# Antibody Fv designs against human RBM26

The target is human RNA-binding protein 26 (RBM26), possibly a single domain of it.

Target sequence: TKLELRKVPPELNNISKLNEHFSRFGTLVNLQVAYNGDPEGALIQFATYEEAKKAISSTEAVLNNRFIKVYWHRE

Starting Fv: VH: QVQLQESGAGLVKPSETLSLTCGVAGGSFSGYYWSWIRQPPGKGLEWIGEIYHSGSTNYNPSLKSRVTISVDTSKSQFSLKLSSVTAADTAVYYCARSPFFDYSDTGWFDYWGQGTLVTVSS VL: DIQMTQSPSILSASVGDRVTITCRASQSISSWLAWYQQKPGKAPTLVIYDASSLESGVPSRFSGTESGTEFTLTISSLQPDDFATYYCQQYDRYPLTFGQGTKLEIK

Co-folded model of the target and the binder:
């Protein structure tokens, strides 16, 4: 249910901006910026797997930057 | 098979606006970024900018103040306007397609138009 | 901006030679690099994407490798059709940038 973002420009890596993009796919239960000490990283957690699956399968660029990478988070 | 074709005036006077259109045939317009790339004669390639079918744009900062890229999805076309041109803007202008099928499959240019030479001369 | 530096600028070679062209990124770009071939008067065509993946229809004599910020395009046995100018391009981040080109000429 968790997605990990990479290469988010640090000046745009904030909760409000990321929530605006990702909340349209489902209910966010956790959102962390600068994840794991990476100023370009973030963690996005949805309530359900299906919501997370819709988000990672989207054809809409995060923050109008198609080079921001979205991966399944591995615990 | 997708085909891209540039069109527009080949001669533009200094200080005026360069204007080009790229027609896209054979394939989906959605799911791709549509770019303009230029090449001065005998020189390398410079990315100008891109547009998505939604109208969202990204421009090379070196040209951003002078560039407008637009899309008309009903006609499967996108366009370039470059204002206040000088001799340094003389180049072959290409339109090109870049996939965005998911966040990991994007960034290269899989199809290019044939290119059109635009000369800036008084 | 990420600068892509190619070497050599011009490479002279004979049919049958193994040739290598190098592209160095000014900072890490992971594997987000493509190689293009351009013949005079023609548009570039994609050869390699993701540093080492061969585009469909491109002969298997072309290959790409990476080490750190250095990327190499290799042609294992040069054919007459391969004489052209080659460009690398990074797509790690905006703005998208190309190397300055390597012209591969007949010796």
């Amino acid at each position: 249910t968790k997605l990990e973002l990479r290469k988010v420009p640090p000046e745009l890596n904030n909760i409000s901006k990321l929530n605006e993009h990702f909340s349209r796919f489902g209910t966010l239960v956790n959102l962390q910026v600068a994840y794991n000490g990476d100023p370009e990283g973030a963690l996005i957690q949805f309530a359900t797997y299906e919501e997370a699956k819709k988000a990672i399968s989207s054809t809409e660029a995060v923050l109008n930057n198609r080079f921001i990478k979205v991966y399944w988070h591995r615990e | 098979q997708v085909q891209l074709q540039e069109s527009g005036a080949g001669l533009v006077k200094p200080s005026e606006t360069l204007s080009l259109t790229c027609g896209v045939a054979g394939g989906s317009f959605s799911g791709y970024y549509w770019s303009w790339i230029r090449q001065p004669p005998g020189k390398g390639l410079e990315w100008i900018g891109e547009i998505y079918h939604s109208g969202s744009t990204n421009y090379n900062p070196s040209l951003k103040s002078r560039v407008t890229i637009s899309v008309d999805t009903s006609k499967s076309q996108f366009s370039l306007k470059l204002s206040s041109v000088t001799a340094a803007d003389t180049a072959v202008y290409y339109c090109a397609r870049s996939p965005f099928f998911d966040y990991s499959d994007t960034g290269w240019f899989d199809y290019w138009g044939q290119g059109t030479l635009v000369t800036v001369s008084s | 901006d990420i600068q892509m530096t190619q070497s050599p600028s011009i490479l002279s070679a004979s049919v049958g030679d193994r040739v290598t062209i190098t592209c160095r990124a000014s900072q890490s770009i992971s594997s987000w690099l493509a190689w293009y071939q351009q013949k005079p008067g023609k548009a570039p065509t994609l050869v390699i994407y993701d540093a080492s993946s061969l585009e469909s229809g491109v002969p298997s004599r072309f290959s790409g490798t990476e080490s750190g910020t250095e990327f190499t395009l290799t042609i294992s046995s040069l054919q007459p059709d391969d004489f052209a100018t080659y460009y690398c391009q990074q797509y790690d981040r905006y703005p998208l940038t190309f190397g300055q080109g390597t012209k591969l000429e007949i010796k």

HC and LC denote the binder's heavy and light chains, each numbered sequentially. All structures and binding effects here are predicted by computation; none is measured in a laboratory.

The site is mostly loop. Target Arg66 forms a salt bridge with HC Glu50 and hydrogen bonds with HC Ser98 and Thr106, while target Phe67 lies against LC Tyr91, Tyr94 and Leu96. HC Tyr103 contacts target Ile56, Glu60, Val62 and Val70, and LC Asp92 pairs with target Lys7. The starting Fv is the first incumbent.

## Design 1

HC S98D, P99A and S104T together give a large predicted loss. In CDR-H3, Asp98 turns a hydrogen bond to target Arg66 into a salt bridge, while Ala99 and Thr104 make no steady contact. HC Tyr52 and Phe100 lose contacts with target Thr59 and Glu60, which may outweigh the new charge pair. No single mutation can be blamed.

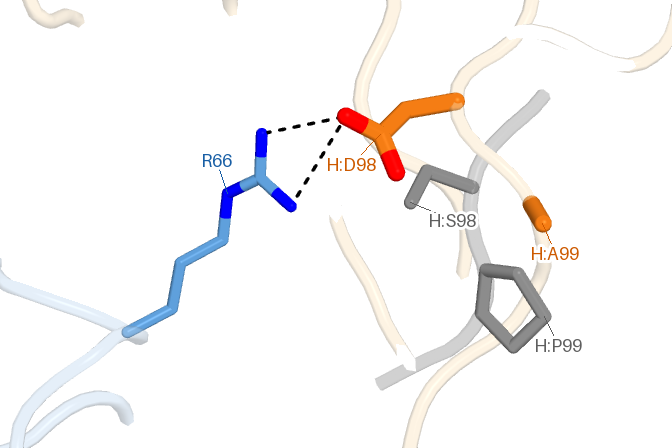
HC S98D and P99A beside target Arg66, with old side chains in gray, new ones in orange and target residues in blue. The close-ups each come from a single predicted structure, whose polar contacts are dashed; the text goes by what most predictions agree on, which may be fewer bonds.

## Design 2

With HC S104A alone, the modelled interface deteriorates sharply. Ser104 only grazes target Lys69 and Tyr71. Ala104 gains a backbone hydrogen bond to that lysine, but HC Phe100 loses its packing on target Thr59 and Glu60, and HC Tyr103 its bond to the Glu60 backbone. Removing the hydroxyl may alter how CDR-H3 sits.

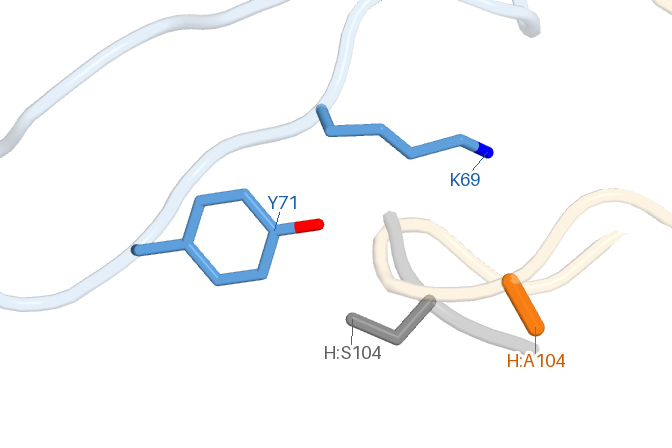
HC S104A with target Lys69 and Tyr71.

## Design 3

HC Y52Q is predicted to be neutral, and the incumbent stays. This CDR-H2 tyrosine hydrogen-bonds to the backbone of target Thr59, which glutamine hardly reaches. Either the bond is dispensable or a new salt bridge between LC Arg93 and target Glu40 may compensate.

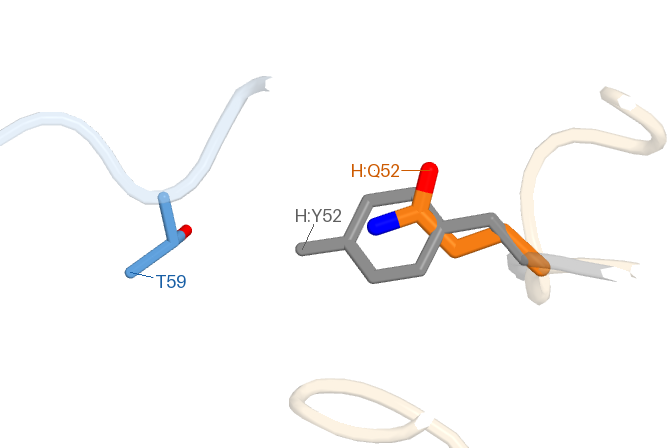
HC Y52Q with target Thr59.

## Design 4

HC S56N and S104T bring a slight predicted gain, making this the incumbent. Two glancing contacts become packing: CDR-H2 Asn56 against target Asn64, and CDR-H3 Thr104 against target Tyr71. Threonine keeps the hydroxyl and adds a methyl group that could suit an aromatic neighbor, although the gain belongs to the pair.

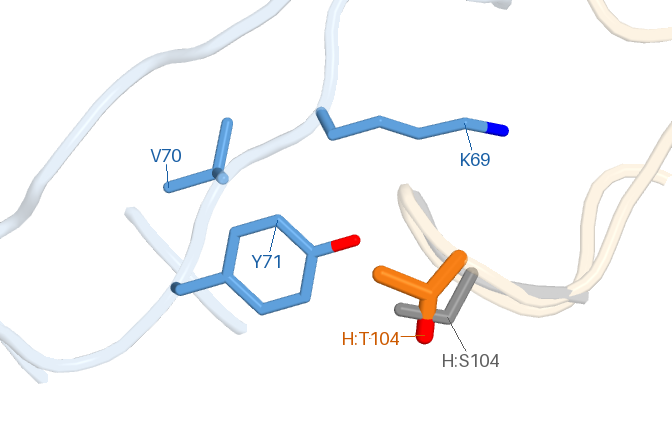
HC S104T with target Lys69, Val70 and Tyr71.

## Design 5

LC D50K leaves the score essentially level and is not kept. Neither aspartate nor lysine makes steady target contact from this CDR-L2 position, which probably explains why reversing the charge matters so little.

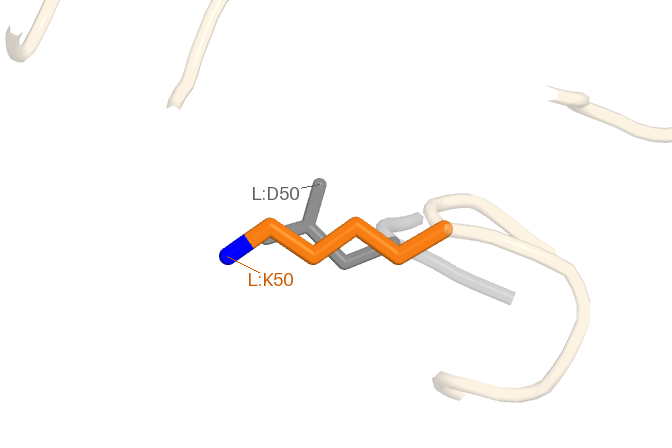
LC D50K, with no target residue near enough to draw.

## Design 6

Combining HC N56S and T104V with LC S30D is expected to give a much weaker binder. Packing on target Asn64 and Tyr71 fades, and CDR-L1 Asp30 finds no steady partner. Hydrogen bonds from HC Ser98 to target Arg66 and from HC Tyr103 to target Glu60 also disappear. Valine resembles threonine without its hydroxyl, so the result echoes Design 2, though the other mutations cloud the comparison.

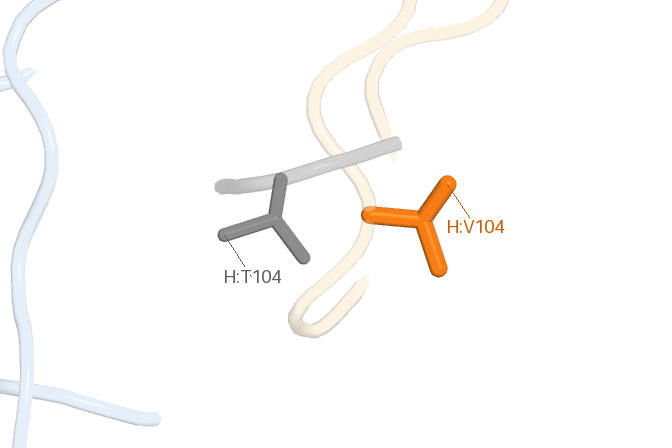
HC T104V, with the old binder laid onto the new pose and no target residue near enough to draw.

## Design 7

HC G31N produces no appreciable predicted change, so the incumbent keeps glycine. Asparagine packs against and hydrogen-bonds to target Thr59 from a CDR-H1 position that had no steady contact. The new bond may only repay the cost of displacing water.

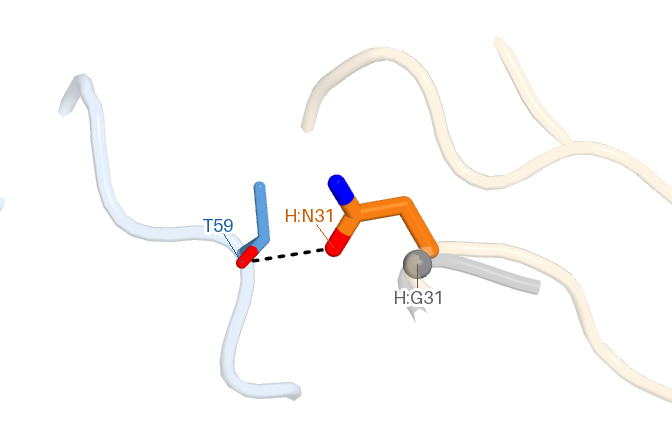
HC G31N with target Thr59.

## Design 8

HC N56T, S98E and G107Q are predicted to be strongly deleterious. The complex cannot be modelled reliably, so the new contacts are unknown. In the incumbent, HC Asn56 meets target Asn64, HC Ser98 bonds to target Arg66, and HC Gly107 brushes target Arg66 and Phe67. Longer side chains at the two CDR-H3 positions may crowd this region.

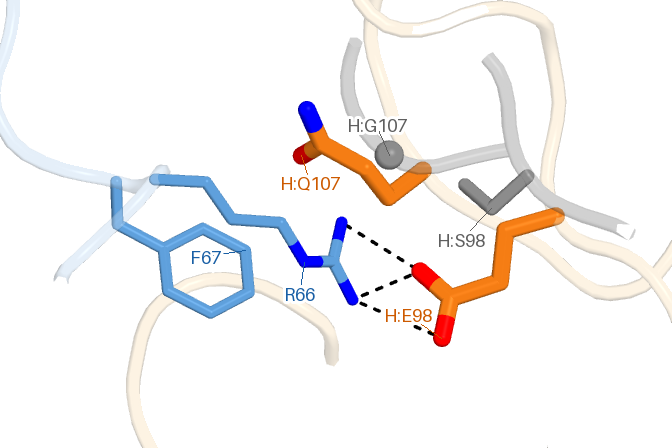
HC G107Q and S98E with target Arg66 and Phe67.

## Design 9

HC N56S with LC S30D and L96F is far inferior by the score. HC Ser56 loosens the contact with target Asn64, but LC Asp30 forms a salt bridge with target Lys7, and CDR-L3 Phe96 reaches target Arg66 as well as Phe67. LC Asp92 stops packing on target Lys7. These contacts do not readily explain so large a loss; the bulkier ring may fit poorly.

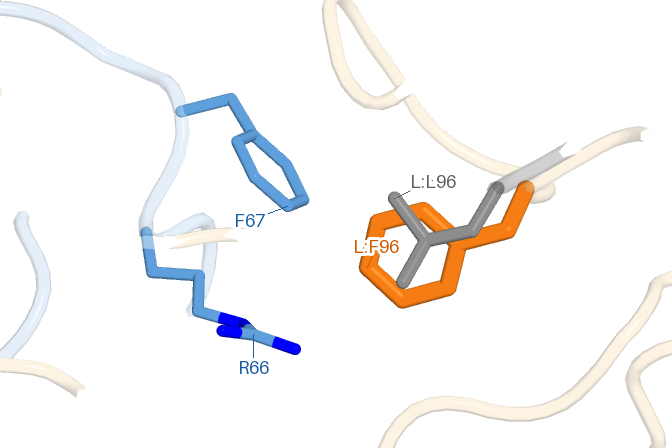
LC L96F with target Arg66 and Phe67.

## Design 10

With HC G31R, the modelled interface improves slightly, and the mutation is carried forward. Arginine rests against target Thr59, where glycine offers no side chain. Elsewhere, HC Tyr103 gains packing on target Lys69, while HC Thr106 and LC Asp92 lose some of theirs. This trade may explain the modest size of the gain.

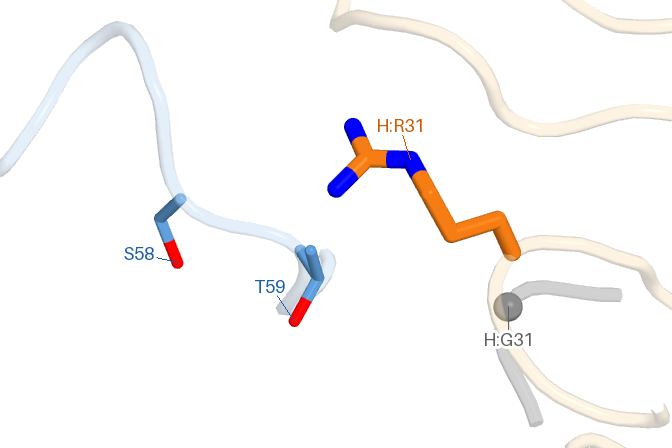
HC G31R with target Ser58 and Thr59.

## Design 11

HC Y52R, Y103E and T106F, together with LC Y91M and Y94S, cause a large predicted loss. No dependable pose emerges. The mutations remove two LC rings around target Phe67 and hydrogen-bond partners for target Thr59 and Arg66. They also put a negative charge where HC Tyr103 meets hydrophobic target residues and target Glu60. Any of these could contribute.

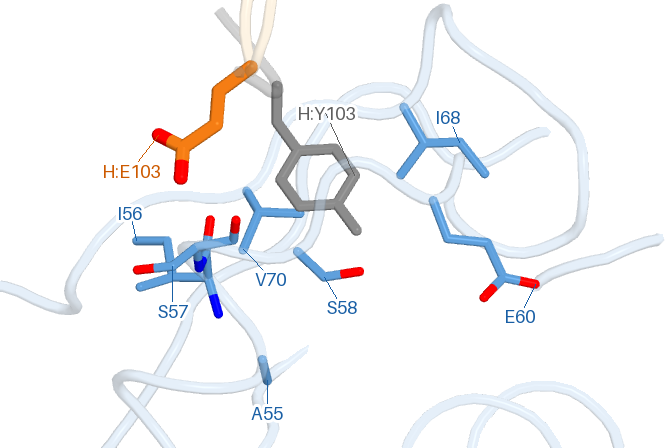
HC Y103E with target Ala55, Ile56, Ser57, Ser58, Glu60, Ile68 and Val70.

## Design 12

The combination of HC S54T, N56S and F101Y with LC S30D and D50K is slightly superior by the score and becomes the incumbent. LC Asp30 replaces a marginal contact with a salt bridge to target Lys7, while HC Ser56 retreats from target Asn64. The other three positions make no steady contact, but HC Phe100, HC Thr106 and LC Asp92 recover packing.

Because HC N56S and LC S30D are tolerated here, suspicion in Designs 6 and 9 falls on HC T104V and LC L96F, although neither is tested alone.

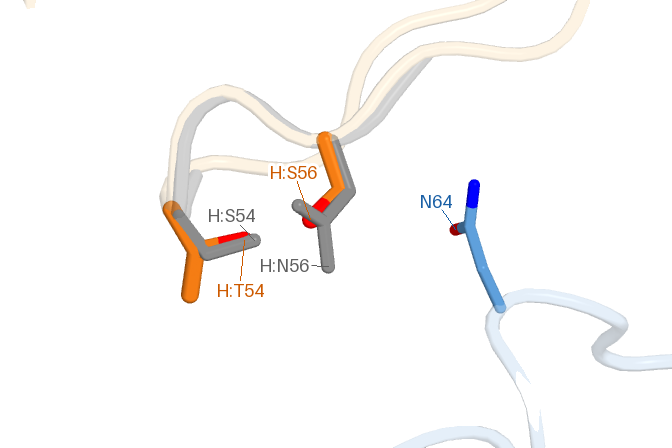
HC N56S and S54T with target Asn64.

## Design 13

HC T54S and D102S with LC K50D yield a clear predicted gain, and all three are kept. None of these positions contacts the target steadily before or after, so contacts offer no explanation. Two mutations restore starting residues; the third removes a negative charge beside HC Tyr103.

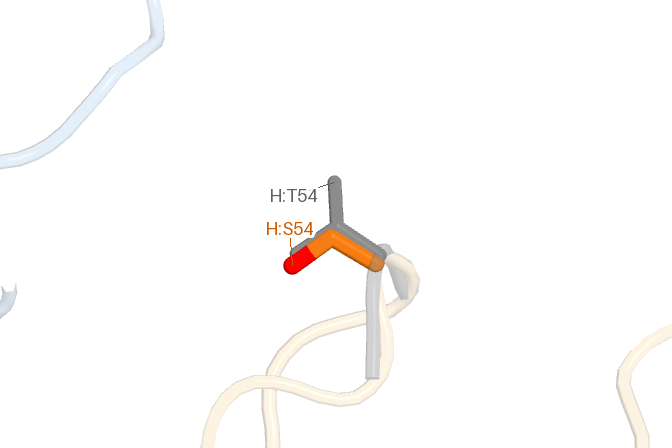
HC T54S, with no target residue near enough to draw.

## Design 14

LC D92E is expected to bind about as well as the incumbent and is not adopted. Glutamate preserves both the packing and the salt bridge with target Lys7, suggesting that this CDR-L3 position accepts an acid of either length.

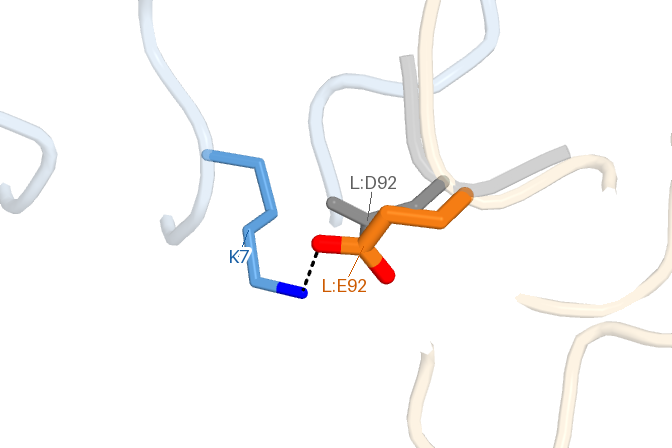
LC D92E with target Lys7.

## Design 15

HC R31N is neutral by the score, so arginine stays. Both side chains lie against target Thr59, and asparagine's extra hydrogen bond again brings no evident benefit. Since asparagine roughly ties with both glycine and arginine, preferences here appear small.

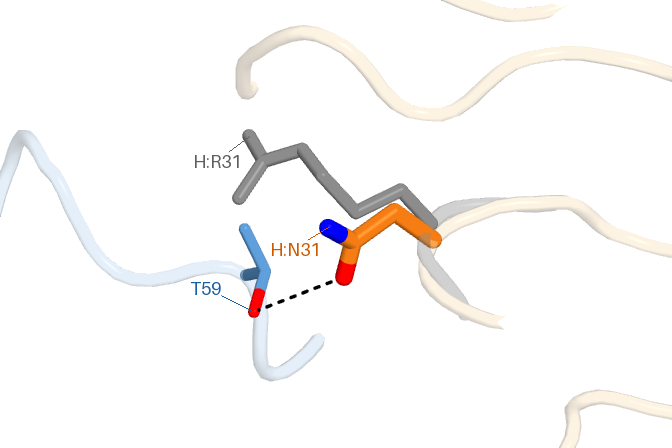
HC R31N with target Thr59.

## Design 16

HC H53Y and S54T with LC D50K make little predicted difference, and the incumbent stands. The two CDR-H2 positions gain only faint contacts around target Thr59 and Glu60, LC Lys50 remains unengaged, and HC Phe100 loses packing on target Arg66. Reintroducing HC Thr54 and LC Lys50 at no evident cost hints that HC D102S drives the gain in Design 13, but H53Y prevents a clean test.

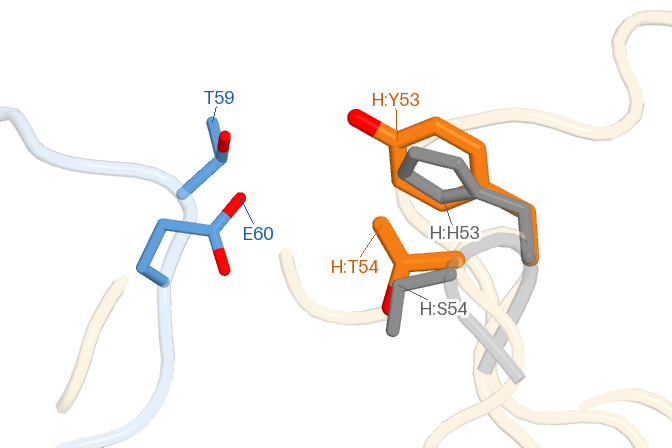
HC H53Y and S54T with target Thr59 and Glu60.

## The final Fv

Design 13 is the best overall. It carries HC G31R, F101Y, D102S and S104T plus LC S30D, has a confidently modelled interface, and is far superior to the start by the score.

Final sequence: VH: QVQLQESGAGLVKPSETLSLTCGVAGGSFSRYYWSWIRQPPGKGLEWIGEIYHSGSTNYNPSLKSRVTISVDTSKSQFSLKLSSVTAADTAVYYCARSPFYSYTDTGWFDYWGQGTLVTVSS VL: DIQMTQSPSILSASVGDRVTITCRASQSIDSWLAWYQQKPGKAPTLVIYDASSLESGVPSRFSGTESGTEFTLTISSLQPDDFATYYCQQYDRYPLTFGQGTKLEIK

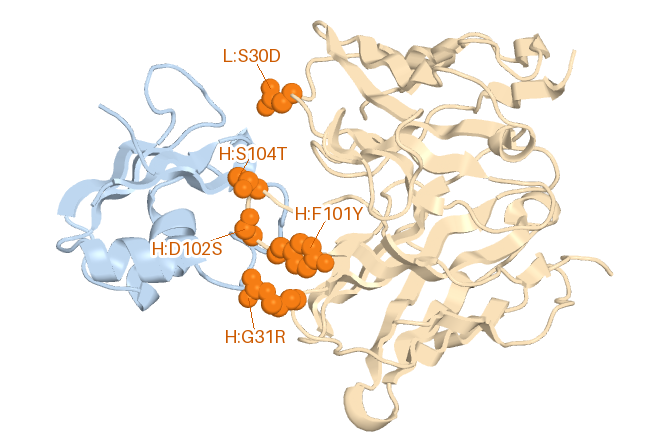
The final complex, with the target in pale blue, the binder in pale orange and side chains that differ from the start as orange spheres.

## What RBM26 wants from a binder

The predictions favor a core built around target Arg66 and Phe67. The arginine takes an acid at HC 50, small hydroxyl side chains at HC 98 and 106, and rings at HC 33 and 100. The phenylalanine takes LC Tyr91, Tyr94 and Leu96. Nearby, HC Tyr103 covers the hydrophobic patch at target Ile56, Val62 and Val70.

Around that core, the favored designs have serine or threonine at HC 104, acids at LC 30 and 92 facing target Lys7, and, by a small margin over glycine, arginine at HC 31. Serine at HC 102 may help indirectly.

The predictions argue against removing the hydroxyl at HC 104. Combinations that place an acid at HC 98, enlarge LC 96 or strip the core tyrosines also fare badly. An added hydrogen bond or salt bridge does not ensure a predicted gain, especially when existing CDR-H3 contacts are lost.